# Designing a nanobody against ribosomal protein uL23

A surface of methionine, leucine and phenylalanine side chains interspersed with exposed peptide backbone poses a mixed problem: a binder has to cover the nonpolar groups without leaving polar ones buried and unpaired. The site studied here, on large ribosomal subunit protein uL23 from Polaromonas sp., was of this kind. All structures and binding outcomes below were computer predictions, not measurements.

Target sequence: MSAVNSKTKFDEGRLMQVLVAPIVSEKATMIADKTNAVTFKVLQDATKFEIKAAVQLMFKVDVQSVAVLNIKGKTKRFGKSVGRRDNIRKAYVTLKPGQELNLGGESA

Starting nanobody: QVQLQESGGGLVQPGGSLRLSCAASGSTFGFAMMGWYRQPPGKQREWVATITYQGFPNYADSVKGRFAISRDNAKNTVYLQMNDLKPEDTAVYYCNARSSEGESWGQGTQVTVSS

Computed backbone of the complex, before any changes:
Amino acid sequence: MSAVNSKTKFDEGRLMQVLVAPIVSEKATMIADKTNAVTFKVLQDATKFEIKAAVQLMFKVDVQSVAVLNIKGKTKRFGKSVGRRDNIRKAYVTLKPGQELNLGGESA
Amino acid sequence: QVQLQESGGGLVQPGGSLRLSCAASGSTFGFAMMGWYRQPPGKQREWVATITYQGFPNYADSVKGRFAISRDNAKNTVYLQMNDLKPEDTAVYYCNARSSEGESWGQGTQVTVSS
């Protein structure tokens, strides 16, 4: 299951693209305070292993775990009106104790 | 949105040096990660270097030891010092910035290494 990585290969160029952007929100801040986890928007096809490797490579931190969530940009149906939003894949990246990230969100 | 403006490209002889600069502007953008990519003639765009807001650099194997990326967070500017340039470094170099609002690219600056 998640412990098997015998054939995993990570191209550094790929890993530099996997983390699309950090997510800064009130909910993400609460998660970081409670669990030492940072939240990222990631590629739709990014695996937990790629995300972990990317964060460790880019930020030089140790990652304890990665959880992913797919948020469908599903349409809202109201009569005949149909709107569509982009799908979003989020990653909650829990850092090992003593690790920290500065994501550069100080300006609005 | 964020606007990225590259500078410093040009023509240089093999073994020479160039320094690229990329200034980022935009009132709604924090810069968690900035970097350089390049597109050699007739090839796909490829990663060159990335630097996090904390200042941790990462380099493609083809440029390690020759290129150095740095950033000035007060000016939202990233630099790429390119030393010992080789003909295969010839490409359009693009600046990239990533924040909670997404990813932004500059228009590119041409670097040509030729004798």

Residues are numbered sequentially along each chain, without an antibody numbering scheme. Each round was compared with the parent, the best design up to that point.

## The starting interface

On the target's helices, binder Trp47 lay against Glu12, Gly13 and Met16, binder Met33 and Thr52 covered Met58 and Phe59, and binder Phe56 met Phe59 and Lys60. Binder Arg98, in CDR3, hydrogen-bonded to the backbone of target Met16 and Leu19. Binder Ala32, Tyr53 and Gln54 reached the target's C-terminal loop around Asn102 to Gly104.

## CDR1 and CDR3

In round 1, Thr28Ser + Ser100Gln was predicted to reduce binding. In the parent, Thr28 had no stable contact and Ser100 rested against target Val24. The variant could not be placed reliably on the target, so neither substitution could be singled out. The starting design remained the parent.

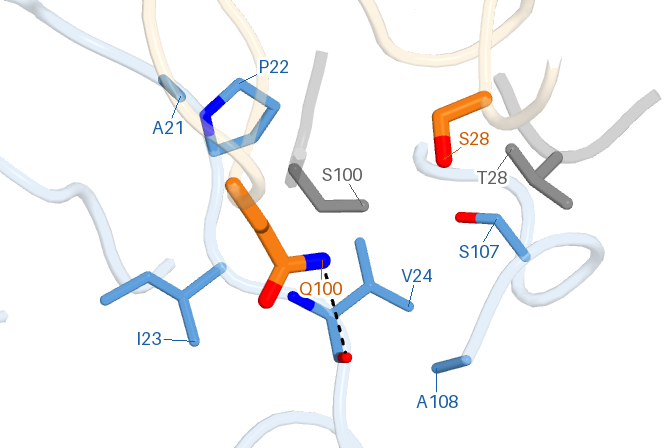
Thr28Ser + Ser100Gln near target Ala21 to Val24, Ser107 and Ala108, with old side chains gray, new ones orange and target residues blue. In every panel, a dashed line is a polar contact in that particular model; a bond that most other predictions lack is treated as absent in the text.

In the model for round 2, Ser27Arg appeared to leave the nanobody worse at binding the target. Binder Ser27 had made no lasting contact, and the arginine variant's position was uncertain. The contacts did not explain the cost of this long, charged side chain, and it was dropped.

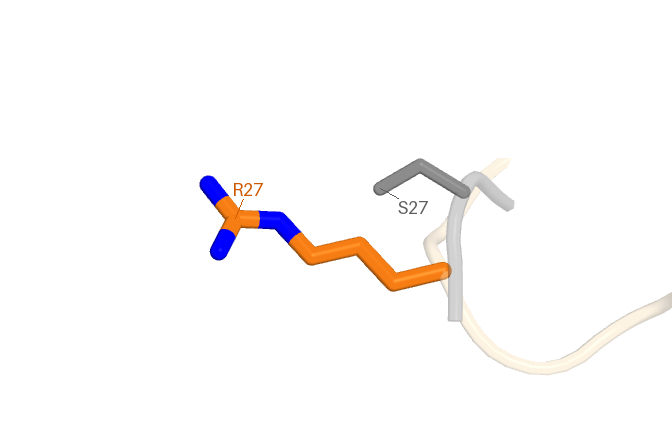
Ser27Arg, with no target residue near enough to be drawn.

Following Ala32Val in round 3, the complex showed improved predicted binding. Alanine had touched target Pro22 and Leu103, while valine kept both and also reached Phe59. Its extra methyl groups probably filled a nonpolar gap, outweighing the loss of binder Asn58's hydrogen bonds to target Lys60 and the Leu57 backbone. This design became the parent.

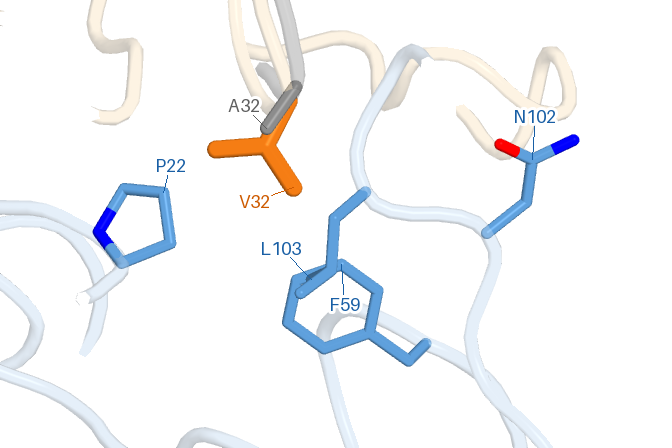
Ala32Val among target Pro22, Phe59, Asn102 and Leu103.

In this parent, Gly102Glu (round 4) sharply reduced predicted binding and was discarded. The glycine had only grazed target Ala21, and the variant had no dependable binding orientation. Glycine fits tight spaces and adopts backbone angles that other residues resist, and CDR3 may have relied on either property.

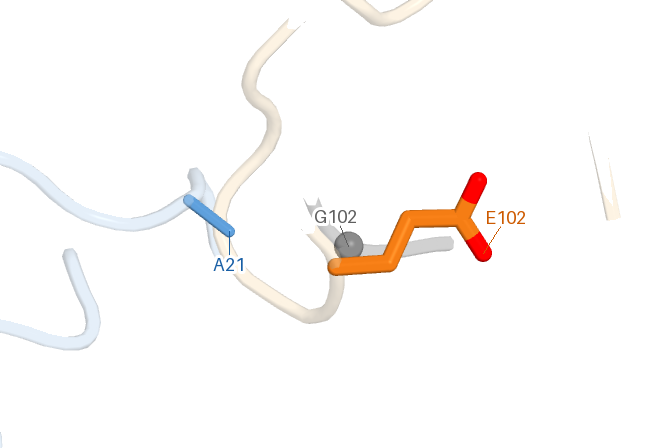
Gly102Glu laid onto the parent's pose, beside target Ala21.

## CDR2 and the neighboring loops

As modelled in round 5, Asn58Phe appeared to make the nanobody better at binding. In the parent, Asn58 lay against target Met16 alone, whereas the phenylalanine spanned Met16, Leu57 and Met58. An aromatic ring plausibly suited this greasy patch better than an amide did. Elsewhere, binder Met33 lost contact with target Phe59, and binder Asp61 no longer sat near target Glu12, which may have eased repulsion between the acids. Phe58 was carried forward with Val32.

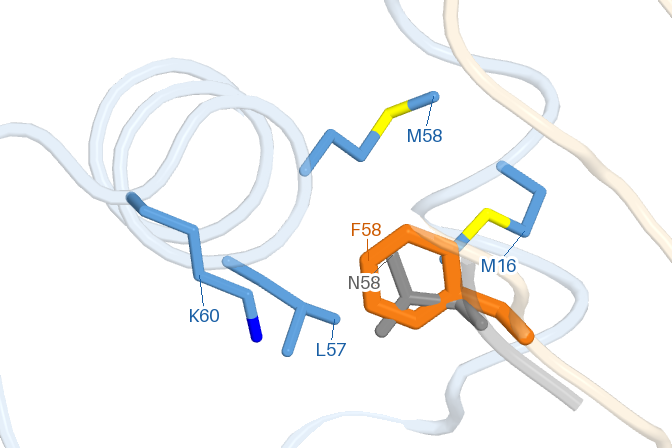
Asn58Phe with target Met16, Leu57, Met58 and Lys60.

After Ser100Ala in round 6, computed binding was essentially unchanged. Both side chains rested on target Val24, suggesting that the serine hydroxyl added little. A backbone hydrogen bond between binder Gly30 and target Gly105 disappeared without evident cost. The parent kept Ser100.

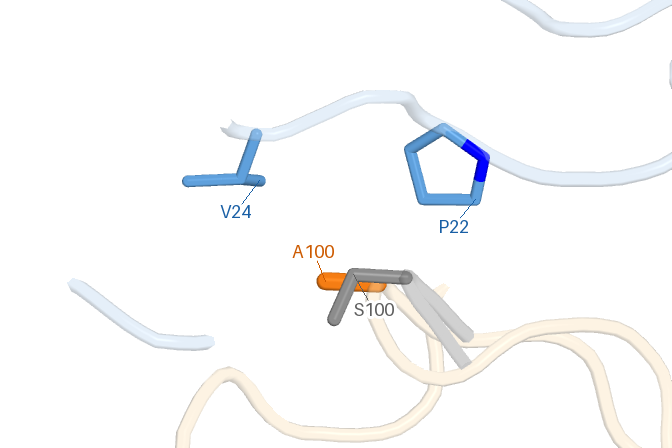
Ser100Ala beside target Pro22 and Val24.

In round 7, Tyr53Arg was predicted to weaken binding greatly. The tyrosine had lain against target Asn102 and Gly104, but arginine merely brushed Leu103 and Gly105. Binder Gly30 again lost its hydrogen bond, but that had been tolerated in round 6, so the likelier cause was the removal of a flat ring from the target's loop. Tyr53 stayed.

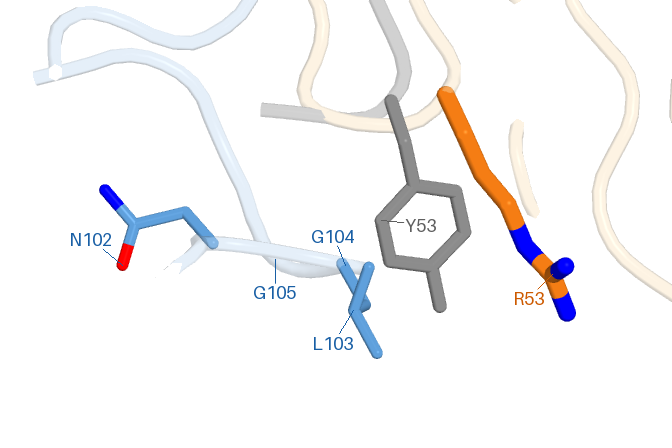
Tyr53Arg along target Asn102 to Gly105.

In the round 8 model, Phe29Tyr + Phe58Glu appeared to leave the nanobody far worse at binding. Binder Phe29 had skimmed target Gly105 to Ser107, and binder Phe58 had covered target Met16, Leu57 and Met58. No reliable complex emerged for the variant. A carboxylate on that nonpolar patch would be costly to strip of water, although this round did not separate the substitutions. The parent was retained.

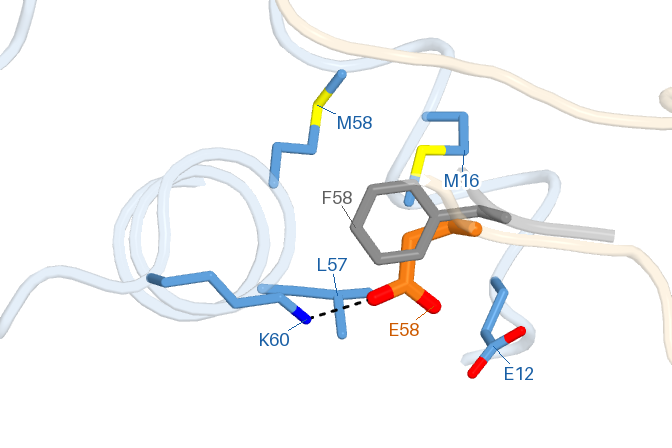
Phe58Glu with target Glu12, Met16, Leu57, Met58 and Lys60.

Following Gly102Phe in round 9, predicted binding was severely impaired. Where glycine had lightly touched target Ala21, the variant could not be positioned with confidence. An aromatic residue had now fared like an acidic one, pointing to size or backbone geometry more than charge. The binder kept Gly102.

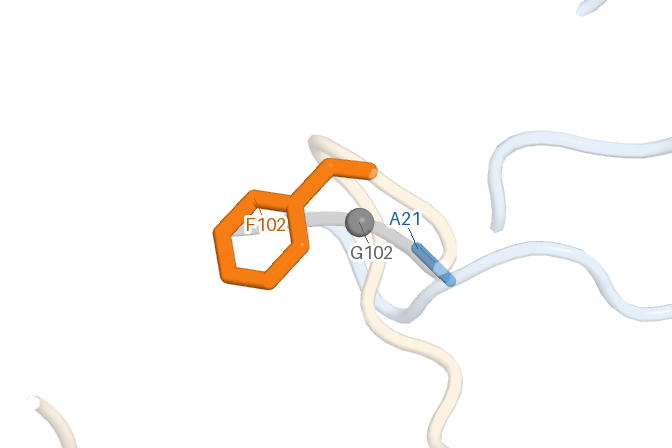
Gly102Phe superimposed on the parent's pose, near target Ala21.

In round 10, Thr52Val + Glu103Asp lowered predicted binding and was set aside. Valine covered target Met58 and Phe59 as threonine had, and aspartate, like glutamate, scarcely reached target Val20. The missing hydroxyl or the shorter acid could have mattered, but the unchanged contacts offered no explanation.

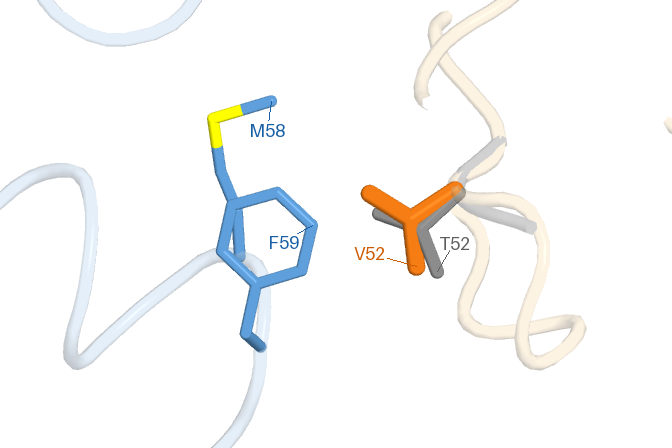
Thr52Val against target Met58 and Phe59.

## The target's C-terminal loop and helices

As modelled in round 11, Phe29Tyr + Phe56Asn appeared to leave the nanobody better at binding. Binder Tyr29 settled against target Val24 and Gly104, replacing the phenylalanine's glancing contacts. At binder position 56, asparagine gave up the ring's contact with target Phe59, stayed against Lys60 and hydrogen-bonded to the Met58 backbone. Binder Met33 regained target Phe59, while binder Gly30 lost its bond to target Gly105.

Either substitution could have supplied the gain, and both entered the parent. Tyr29's presence here also made Phe58Glu the likelier source of the loss in round 8.

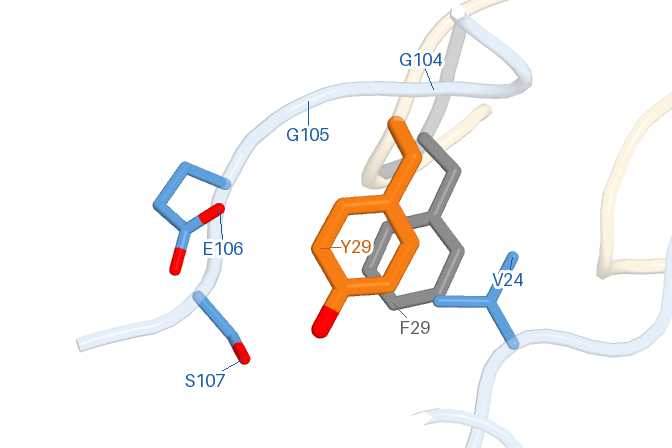
Phe29Tyr with target Val24 and Gly104 to Ser107.

With Thr28Ser alone in round 12, the complex showed impaired predicted binding. Threonine had lacked a stable contact, whereas serine formed a backbone-to-backbone hydrogen bond with target Ser107. Binder Gln54 also bonded to the backbone of target Asn102, but binder Met33 came away from target Phe59. The added bonds may not have repaid the lost packing, and Thr28 was kept.

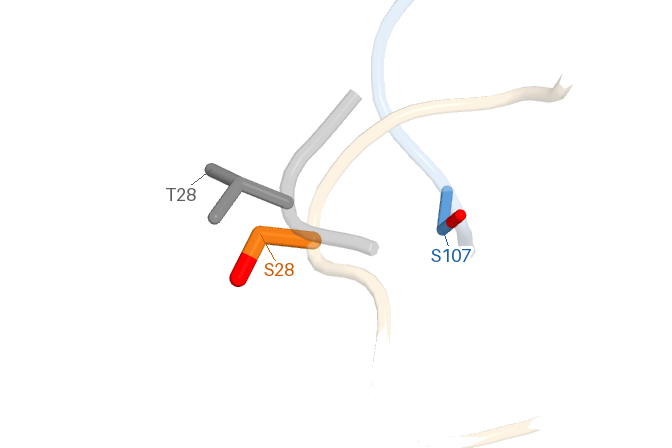
Thr28Ser beside target Ser107.

In round 13, Asn56Gly + Arg98Phe was predicted to cut binding sharply. Binder Asn56 had hydrogen-bonded to the target backbone at Met58 and touched Lys60, while binder Arg98 had bonded to it at Met16 and Leu19 and leaned on Val20. The variant had no trustworthy placement. Neither replacement can donate a side-chain hydrogen bond, a plausible cause, though their separate costs were unknown. Both were rejected.

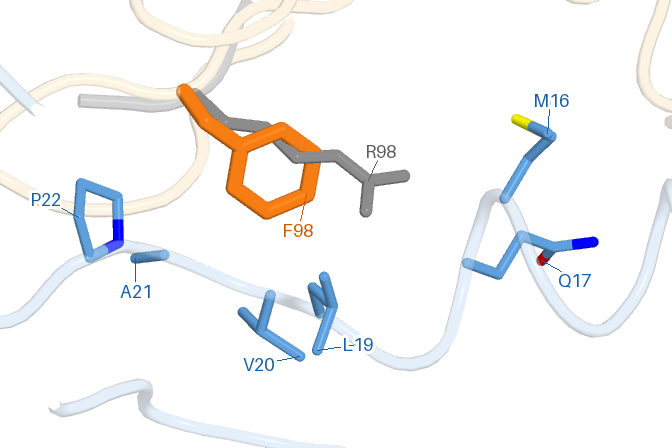
Arg98Phe laid onto the parent's pose, with target Met16, Gln17 and Leu19 to Pro22.

In the round 14 model, Gly30Pro appeared to make the nanobody a poorer binder. Glycine had no persistent contact in this parent. Proline met target Gly104, and binder Gln54 again bonded to the backbone of target Asn102. These gains did not account for the decline, which may have reflected proline's constraint on the CDR1 backbone. Gly30 remained.

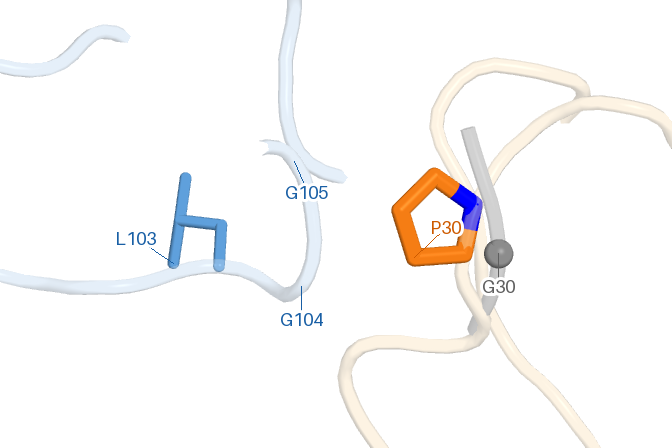
Gly30Pro near target Leu103, Gly104 and Gly105.

## CDR3 along the target's strand, and CDR2

Following Thr52Ile + Glu103Val in round 15, computed binding was much weaker. Isoleucine kept threonine's contacts with target Met58 and Phe59, and valine sat against target Val20, which glutamate had hardly reached. However, binder Met33, Asn56 and Arg98 lost their packing against target Phe59, Lys60 and Val20, respectively. Either new side chain may have displaced its neighbors, and neither was adopted.

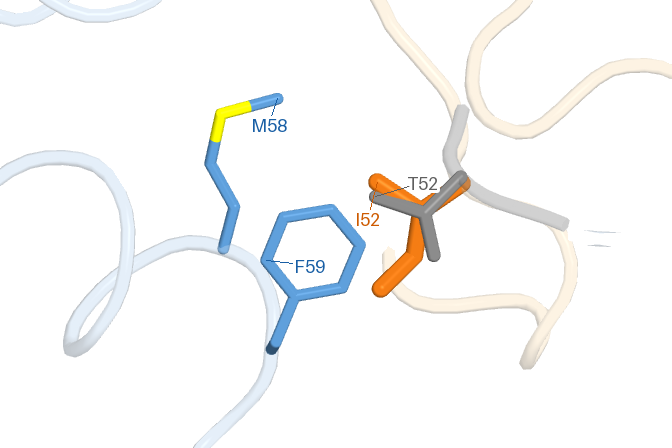
Thr52Ile against target Met58 and Phe59.

In round 16, Gly102Leu greatly reduced predicted binding and was also dropped. Leucine, like glycine, only grazed target Ala21. Binder Tyr29 gained contact with target Glu106, and binder Gln54 and Glu101 gained hydrogen bonds to the target backbone at Asn102 and Pro22, but binder Arg98 slipped off target Val20. Together with rounds 4 and 9, this suggested that a sizable side chain here disturbed CDR3 whatever its chemistry.

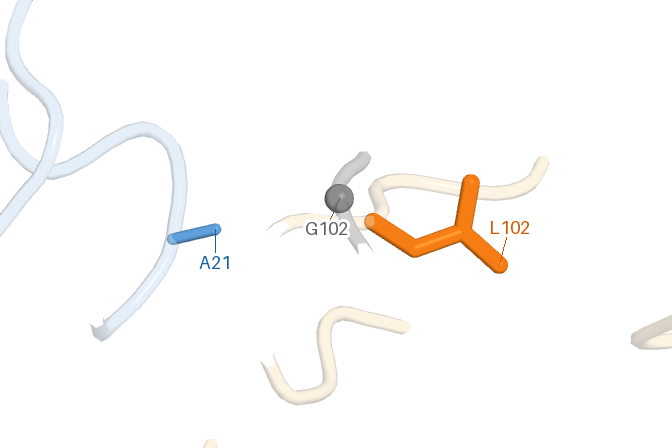
Gly102Leu beside target Ala21.

As modelled in round 17, Ser99Val appeared to leave the nanobody far worse at binding. Both residues made only marginal contact with target Ala21 and Pro22, so the contacts gave no reason. The hydroxyl or small size of serine may have supported the loop's shape. The parent stood.

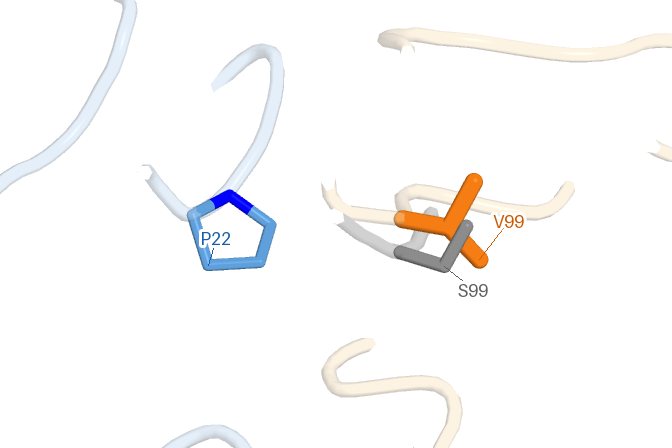
Ser99Val near target Pro22.

## The whole interface

The best design was that of round 11, carrying Phe29Tyr + Ala32Val + Phe56Asn + Asn58Phe. It was predicted to bind far better than the starting nanobody, and its interface was modelled with confidence.

Final nanobody: QVQLQESGGGLVQPGGSLRLSCAASGSTYGFVMMGWYRQPPGKQREWVATITYQGNPFYADSVKGRFAISRDNAKNTVYLQMNDLKPEDTAVYYCNARSSEGESWGQGTQVTVSS

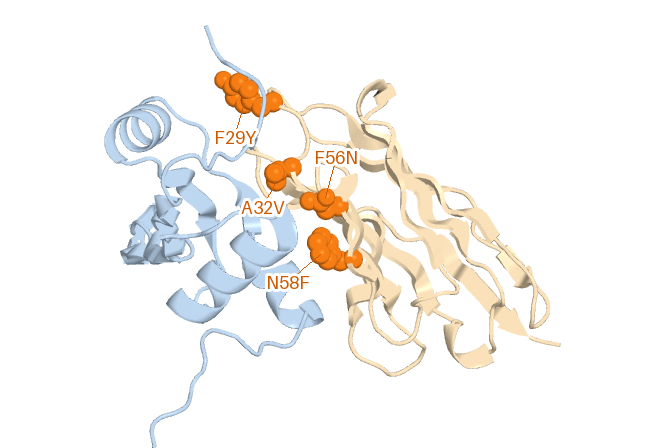
The final complex, with the target pale blue, the binder pale orange and side chains that differ from the start as orange spheres.

The predictions favored fuller nonpolar cover at particular binder positions: valine at 32, between target Pro22, Phe59 and Leu103, and an aromatic ring at 58, over target Met16, Leu57 and Met58. Binder Met33, Tyr37, Trp47 and Thr50 extended this surface but were never varied. Tyrosine was strongly preferred to arginine at binder position 53, and a small serine or alanine served at 100.

Where the target offered backbone, the favored design supplied hydrogen-bond donors, Asn56 and Arg98. Neither was tested alone, and Asn56 shared its gain with binder Tyr29, whose ring lay on target Val24 and Gly104.

The predictions argued for keeping binder Gly102 and Ser99 despite their slight contacts, and against arginine at 27, serine at 28 and proline at 30. On the weaker evidence of paired substitutions, they also disfavored an acid at binder position 58 and the replacement of Thr52 and Glu103. Extra hydrogen bonds to the target's C-terminal loop repeatedly appeared in designs with poorer predicted binding, so the results favored covering the hydrophobic patch and preserving the binder's loop shapes over adding such bonds.